# Nanobody variants against a desulfoferrodoxin domain protein

The target is a desulfoferrodoxin ferrous iron-binding domain-containing protein from Gammaproteobacteria.

Target sequence: MDRRKFFAVSLAGAAGSLLVAKPVLAGSGNALKTSLAGGIYYTKENPGRWAAKAGGHAPLVESQKGMVMVTTPHEMNEYEHYIIKHTLLDANMNVLGETLFDPMKDKAAVSQYEIKDYRGVAYALSMCNLHDCWVTEFTV

Starting nanobody, numbered sequentially along the chain: QLQLVESGGGLVQAGGSLRLSCTASGSVFYNGWFRQGPGKEREFVAVIVVGTDYTWYVDSVKGRFTISRDNAKNTLYLQMNSLKSEDTAVYYCAAITYGEYSQDYWGKGTRVTVSS

Modelled complex:
């Protein structure tokens, strides 16, 4: 693995995958979409219009035996520019956990979870108030 | 360009201790250690989130290794106790910078050899 995939390697114990989540297609005939990743949500692999911002917006995930830590290495500049929340989803898009940040109190966008009843593919969402929603796939 | 310089590797007997250091040339946020053993892929060892109390360790080193930082010296440490032959590896310092333009960086590595 090359050095630009540092945290994909850091997930190797549980989820070092660089797999891009398959786009969710709207019903037949949606001519406005060709791919959801890089257009509606953003990933390190498909950062779309935010290519220069992927490092600061794509959430970093550590996962081991149901314990999960999610980190977005982004400024918490009061309400002007910050990470609004982290959300964990299972493979069926059910919420496994969520953390809403207050940038006046939270000086780093870091959250922790204990996932007791689910194992498998999951998604960590990180929402920036200016630069859209970012997704990292991992395994719980 | 952020530079990460590791030191402190060497040859040590099983059961022994070493302390690795990594000095960064600029501000870092997510600062950690990885290792690559002979014939193996690089694996995560430990990380600290600078400015917080958050740390994370791979299970195989919990209770034996301690990650820490001297923020004034911008230096990351890994105290390795009760070393085992399976801890033999090249240890890499790694960091992610802070902010919306964050990037990741790697050091050149420092070799640790644990003899039985």
């Amino acid at each position: 693995m090359d050095r630009r995939k540092f945290f994909a390697v850091s997930l190797a114990g549980a989820a070092g995958s660089l797999l891009v989540a398959k786009p969710v297609l709207a019903g037949s005939g949606n001519a406005l979409k060709t791919s959801l990743a890089g257009g509606i949500y953003y990933t390190k692999e498909n950062p779309g219009r935010w290519a220069a911002k992927a490092g600061g917006h794509a959430p970093l995930v550590e996962s081991q035996k149901g314990m999960v830590m999610v980190t977005t290495p982004h400024e918490m500049n009061e309400y002007e520019h910050y990470i609004i929340k982290h959300t964990l989803l299972d493979a069926n898009m059910n919420v496994l956990g969520e953390t809403l940040f207050d940038p006046m109190k939270d000086k780093a966008a870091v959250s922790q979870y204990e996932i007791k009843d689910y194992r498998g593919v999951a998604y960590a969402l990180s929402m920036c108030n200016l630069h859209d929603c970012w997704v990292t796939e991992f395994t719980v | 360009q952020l530079q990460l310089v590791e030191s402190g590797g060497g040859l040590v007997q099983a059961g022994g201790s070493l302390r690795l250091s990594c000095t960064a040339s600029g501000s870092v946020f997510y600062n950690g250690w990885f290792r690559q053993g002979p014939g193996k892929e690089r694996e995560f060892v430990a990380v600290i989130v600078v400015g917080t109390d958050y740390t994370w360790y791979v299970d195989s080193v919990k209770g034996r290794f301690t990650i820490s930082r001297d923020n004034a010296k911008n230096t990351l440490y890994l105290q390795m106790n009760s070393l085992k032959s399976e801890d033999t590896a090249v240890y890499y310092c790694a960091a992610i910078t802070y902010g919306e333009y964050s990037q990741d960086y790697w050091g050149k590595g420092t070799r640790v050899t644990v003899s039985s």

All structures and changes in binding described here are computed predictions, not measurements.

1. The first design combines Tyr30Leu, Val49Thr and Glu100Gln, and ranks lower than the start, which remains the running best. Originally, binder Tyr30 rests against target Phe6, Phe7, Leu60, Met69 and Thr71, while binder Glu100 forms a salt bridge with target Lys53. The variant cannot be placed reliably, so losing the ring or the charge is only a possible cause.

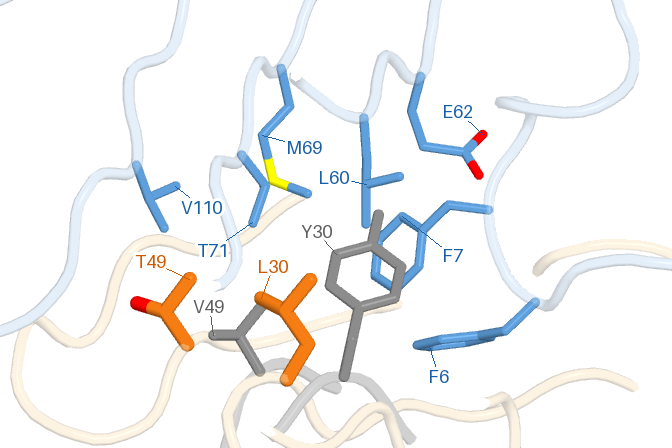
Tyr30Leu and Val49Thr, with old side chains in gray, new ones in orange, and target residues including Leu60, Met69 and Val110 in blue. Throughout, dashed lines are the polar contacts of just the one model drawn; the text counts only contacts that most of the models share.

2. Asp104Tyr scores above the start and becomes the running best. The binder's aspartate lies against target Phe6, whereas the tyrosine hydrogen-bonds to target Glu62. The nanobody also shifts, giving up contacts with target Phe6 and Phe7 and gaining a backbone hydrogen bond from its Gly99 to target Gly56. Removing a negative charge near the target's glutamate may help.

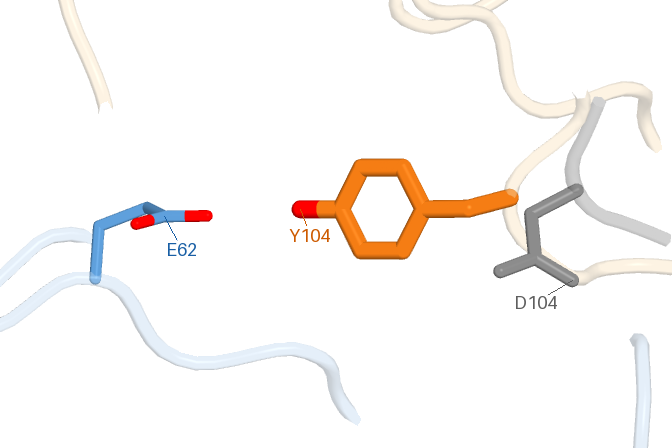
Asp104Tyr beside target Glu62, with the old binder laid onto the new pose.

3. Tyr98Leu underperforms the running best in silico. Both side chains touch target Pro73, His74 and Glu75, but the binder moves: its Phe29 and Tyr30 leave target Thr71, and Tyr30 loses a hydrogen bond to target Glu62. The cost may therefore lie away from the mutation.

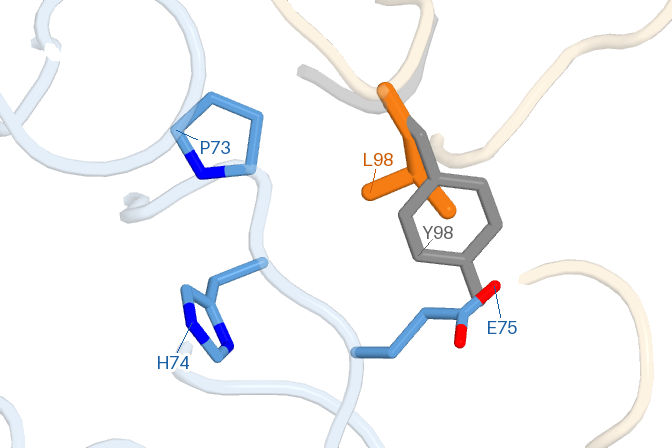
Tyr98Leu with target Pro73, His74 and Glu75, the old binder overlaid on the new pose.

4. With Thr52Val, the design ranks lower. The threonine only grazes target Ala108, while the valine settles against target Lys107. However, the pose shifts, breaking the hydrogen bond from binder Tyr30 to target Glu62 and removing contacts with target Val110 and Met67, which plausibly outweighs the gain.

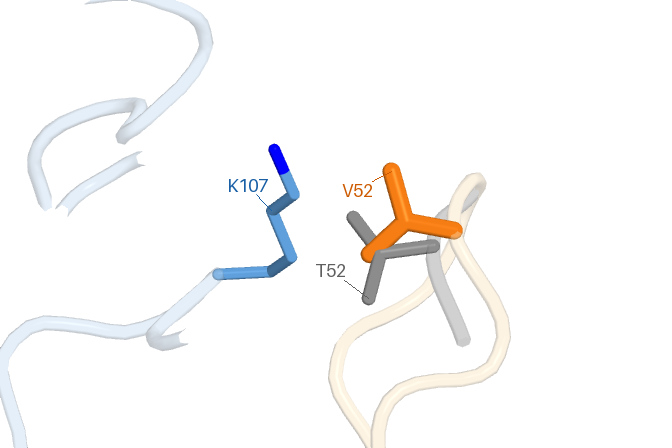
Thr52Val next to target Lys107, the old binder overlaid on the new pose.

5. Val49Ile scores about level with the running best and is not kept. Either hydrophobic side chain meets target Val110. Binder Tyr54 gains contact with target Met69 and a hydrogen bond to target Gln112, while binder Tyr30 leaves target Thr71, perhaps an even trade.

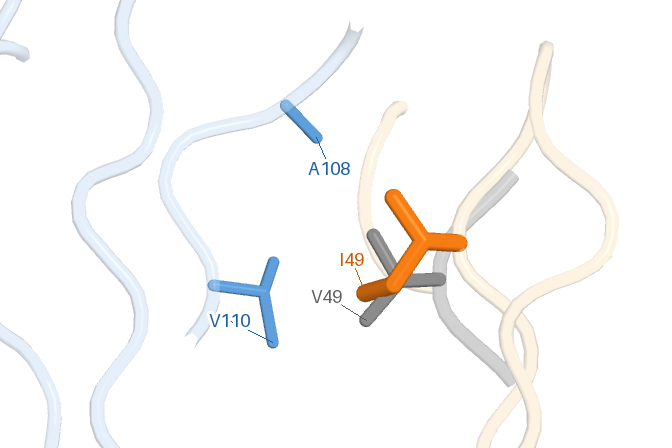
Val49Ile with target Ala108 and Val110.

6. Together, Phe29Ala, Tyr30Arg and Thr52Ile score far below the running best. Beforehand, binder Phe29 covers target Thr71, Pro73 and Ala108, and binder Tyr30 hydrogen-bonds to target Glu62. No dependable pose emerges afterward. Removing two neighboring aromatic rings is a likely cause, though no mutation is isolated.

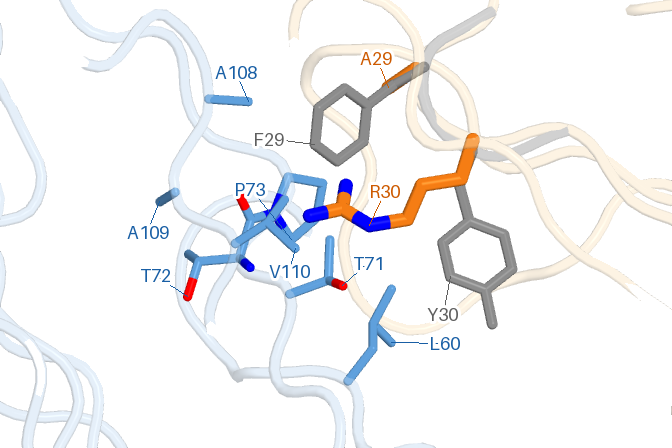
Tyr30Arg and Phe29Ala laid onto the earlier pose, near target Leu60, Thr71, Pro73 and Ala108.

7. Trp56Tyr ranks far lower. The binder's tryptophan spans target Glu62, Met67, Val68, Met69 and Gln112, all on strands. With tyrosine, the complex has no convincing arrangement, suggesting that a single ring cannot replace the broad indole on this surface.

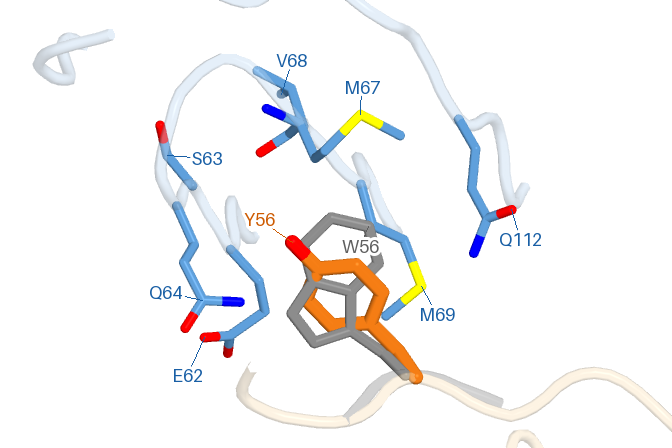
Trp56Tyr laid onto the earlier pose, near target Glu62, Met67, Met69 and Gln112.

8. A design uniting Val49Ile, Thr52Val and Tyr98Leu outperforms the running best in silico, and all three carry forward. Binder Ile49 touches target Val110, binder Val52 reaches target Lys107 and Ala108, and binder Leu98 sits on target Pro73 and His74. None helps alone. Together they spare the hydrogen bond from binder Tyr30 to target Glu62, lost in designs 3 and 4, so they may fit better as a set.

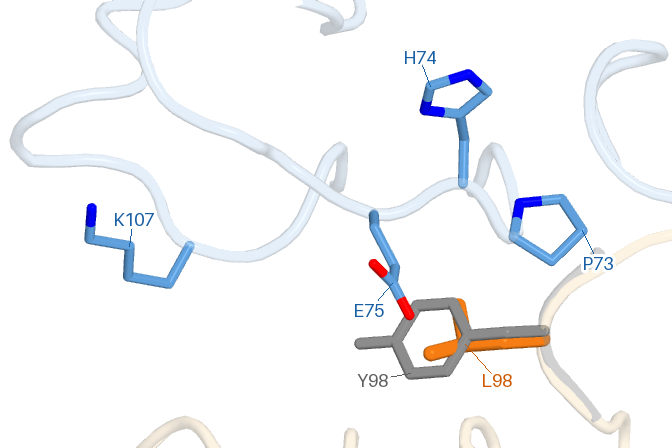
Tyr98Leu with target Pro73, His74, Glu75 and Lys107.

9. Tyr54Phe ranks higher and becomes the running best. The binder's ring gives up its hydrogen bond to target Gln112 but still lies against that residue, Met69 and Val110. Binder Ile49 now also reaches target Met69, and the backbone of binder Asp59 hydrogen-bonds to target Gln64. This largely nonpolar patch seems to reward packing more than a hydroxyl.

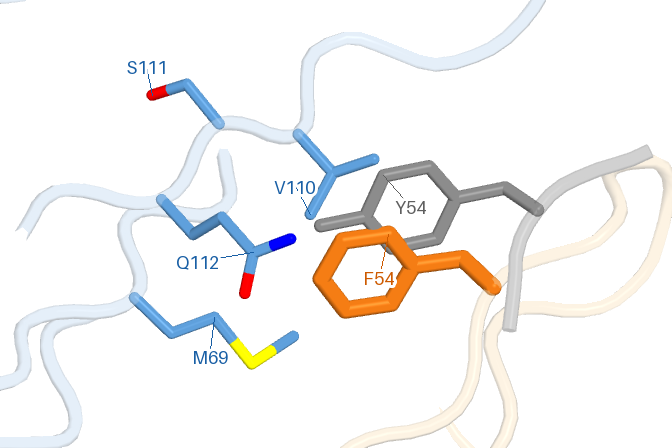
Tyr54Phe with target Met69, Val110, Ser111 and Gln112.

10. Ile96Trp, Glu100Trp and Tyr104Leu underperform by a wide margin in silico. The original binder residues touch target Leu60 and Pro73, Lys53, and Ala14, respectively; Tyr104 has changed partners since design 2. Two bulky tryptophans may crowd the interface, but the variant's placement is too uncertain to tell.

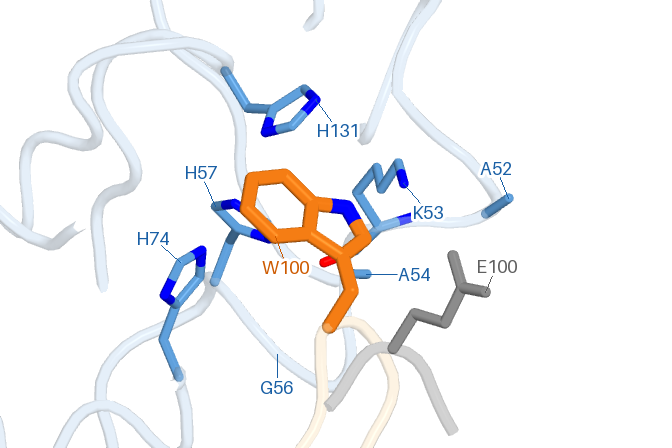
Glu100Trp laid onto the earlier pose, near target Lys53, Gly56, His57 and His74.

11. Gly99Thr scores far below the running best. The binder's glycine makes backbone-to-backbone hydrogen bonds with target Gly56 and Pro73, while threonine merely brushes Gly56. Binder Ser102 also loses its bond to the backbone of target Gly55. Glycine's small size and flexibility probably let the main chains approach closely.

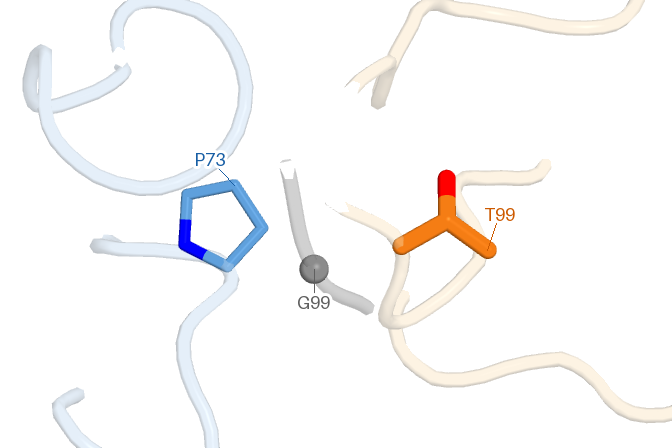
Gly99Thr beside target Pro73.

12. Ile96Asp puts the design far lower in the ranking. The binder's isoleucine nestles against target Leu60 and Pro73, and the variant yields no trustworthy pose. Burying a carboxylate against these nonpolar residues would be expected to weaken binding.

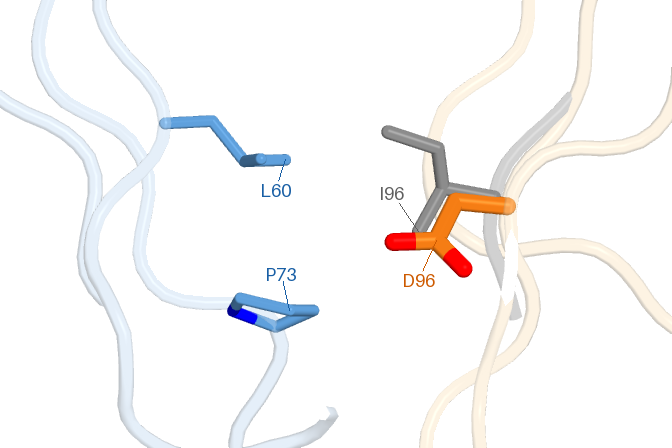
Ile96Asp laid onto the earlier pose, with target Leu60 and Pro73.

13. Trp56Leu heavily underperforms in silico. The tryptophan covers target Glu62, Gln64, Met67 and Met69 and hydrogen-bonds to Gln112, whereas leucine only touches Gln112. Binder Tyr30 and Tyr57 lose hydrogen bonds too. Taken with design 7, this suggests that being aromatic or hydrophobic is not enough without tryptophan's size and shape.

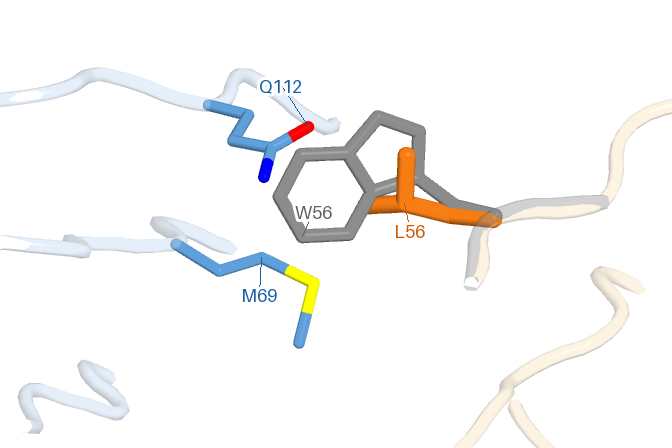
Trp56Leu with target Met69 and Gln112, the old binder overlaid on the new pose.

14. Combining Phe29Tyr, Phe54Tyr and Trp56Tyr gives a design that ranks far lower. The binder shifts, its Tyr29 scarcely reaches target Thr71, and neither Tyr54 nor Tyr56 keeps a stable contact. Design 7 makes Trp56Tyr the main suspect, and undoing design 9 may add to the cost.

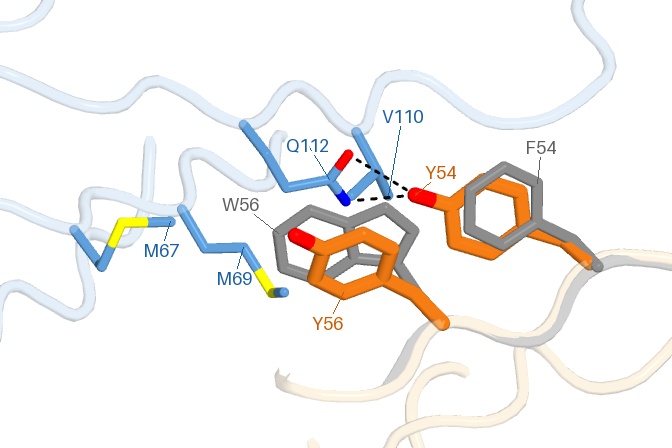
Trp56Tyr and Phe54Tyr with target Met67, Met69, Val110 and Gln112, the old binder overlaid on the new pose.

15. Phe29Tyr, Thr97Ile and Tyr104Arg score above the running best, and all are kept. Binder Tyr29 preserves the ring's packing and adds hydrogen bonds to target Thr71 and the backbone of Thr72. Binder Arg104 trades contact with target Ala14 for packing against Leu60 and a salt bridge with Glu62. Binder residue 97 stays at the fringe of target Pro73. The new polar contacts plausibly explain the gain, but the credit cannot be divided.

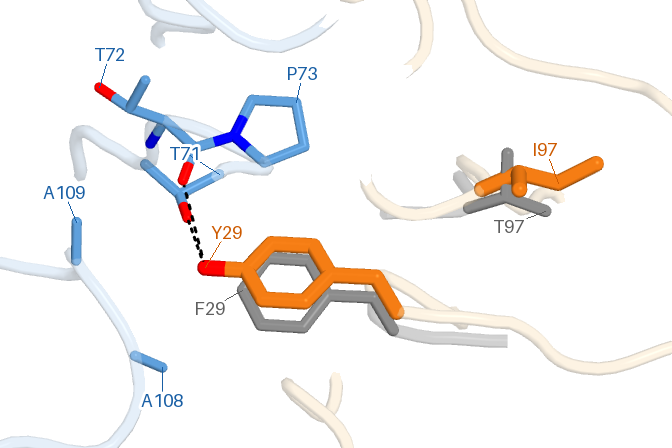
Phe29Tyr and Thr97Ile with target Thr71, Thr72, Pro73 and Ala108.

16. With Val47Thr, Phe54His and Glu100Arg, the design scores far below the running best. Binder His54 keeps target Val110 but loses Met69, against which binder Thr47 now rests. The backbone bond of binder residue 100 moves from target Gly56 to Gly55, and binder Tyr29 loses its hydrogen bonds. Any of these changes could contribute.

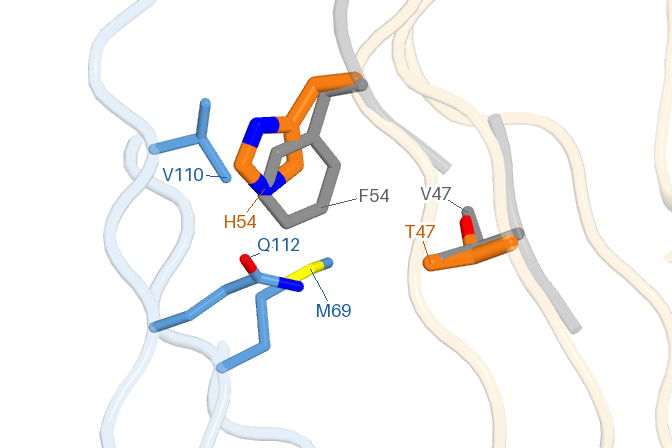
Phe54His and Val47Thr with target Met69, Val110 and Gln112.

17. Tyr29Ile ranks far lower. Tyrosine lies across target Thr71, Thr72, Pro73 and Ala108, while isoleucine only skims Pro73 and has no hydroxyl to offer. Binder Ile49, Trp56 and Leu98 also lose contacts, suggesting that the ring steadies the wider interface.

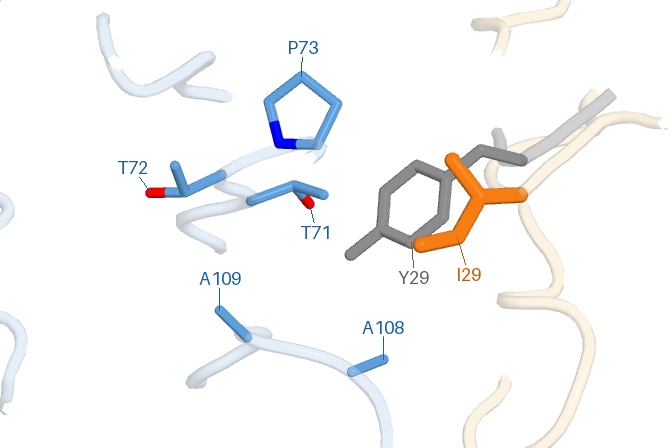
Tyr29Ile with target Thr71, Thr72, Pro73 and Ala108.

18. Val47Gly, Leu98Ile and Gln103Ala greatly underperform in silico. Of the original binder residues, only Leu98 makes substantial contact, with target Pro73 and His74. Isoleucine's branching may fit poorly there, or glycine may loosen the nanobody's framework, but without a reliable pose the contacts cannot settle it.

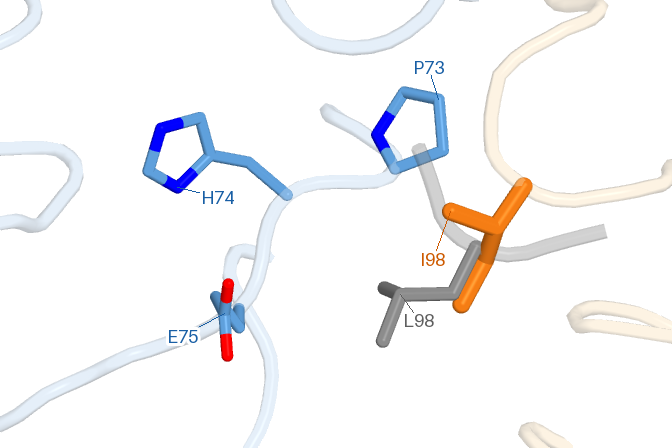
Leu98Ile with target Pro73, His74 and Glu75.

Design 15 is the overall best, ranking far higher than the start with a confidently predicted interface. Relative to the start, it carries Phe29Tyr, Val49Ile, Thr52Val, Tyr54Phe, Thr97Ile, Tyr98Leu and Asp104Arg.

Final sequence: QLQLVESGGGLVQAGGSLRLSCTASGSVYYNGWFRQGPGKEREFVAVIIVGVDFTWYVDSVKGRFTISRDNAKNTLYLQMNSLKSEDTAVYYCAAIILGEYSQRYWGKGTRVTVSS

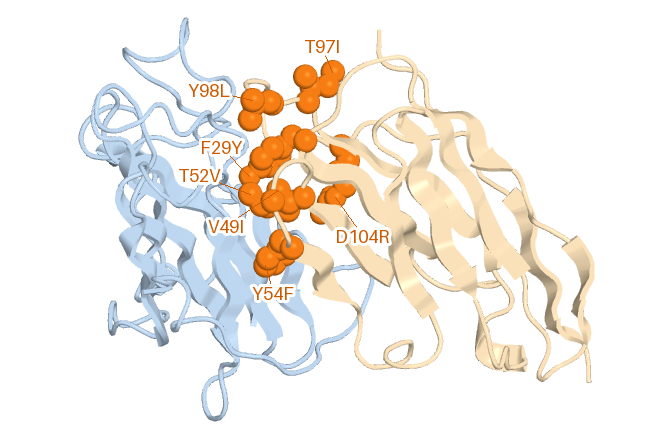
The final complex, with the target pale blue, the binder pale orange, and side chains that differ from the start as orange spheres.

Along the target's strands, the predictions favor broad aromatic packing: tryptophan at binder position 56 over target Met67, Met69 and Gln112, and phenylalanine at 54 against target Met69 and Val110. They also favor partners for target Glu62, supplied here by a hydrogen bond from binder Tyr30 and a salt bridge from Arg104.

Toward the target's loops, they favor an aromatic ring at binder position 29, with tyrosine adding hydrogen bonds, a nonpolar isoleucine at 96, and glycine at 99 for backbone pairing. Binder Ile49, Val52 and Leu98 are favored as a group. The predictions argue against shrinking binder Trp56, removing the ring at 29, putting a negative charge at 96 or adding a side chain at 99.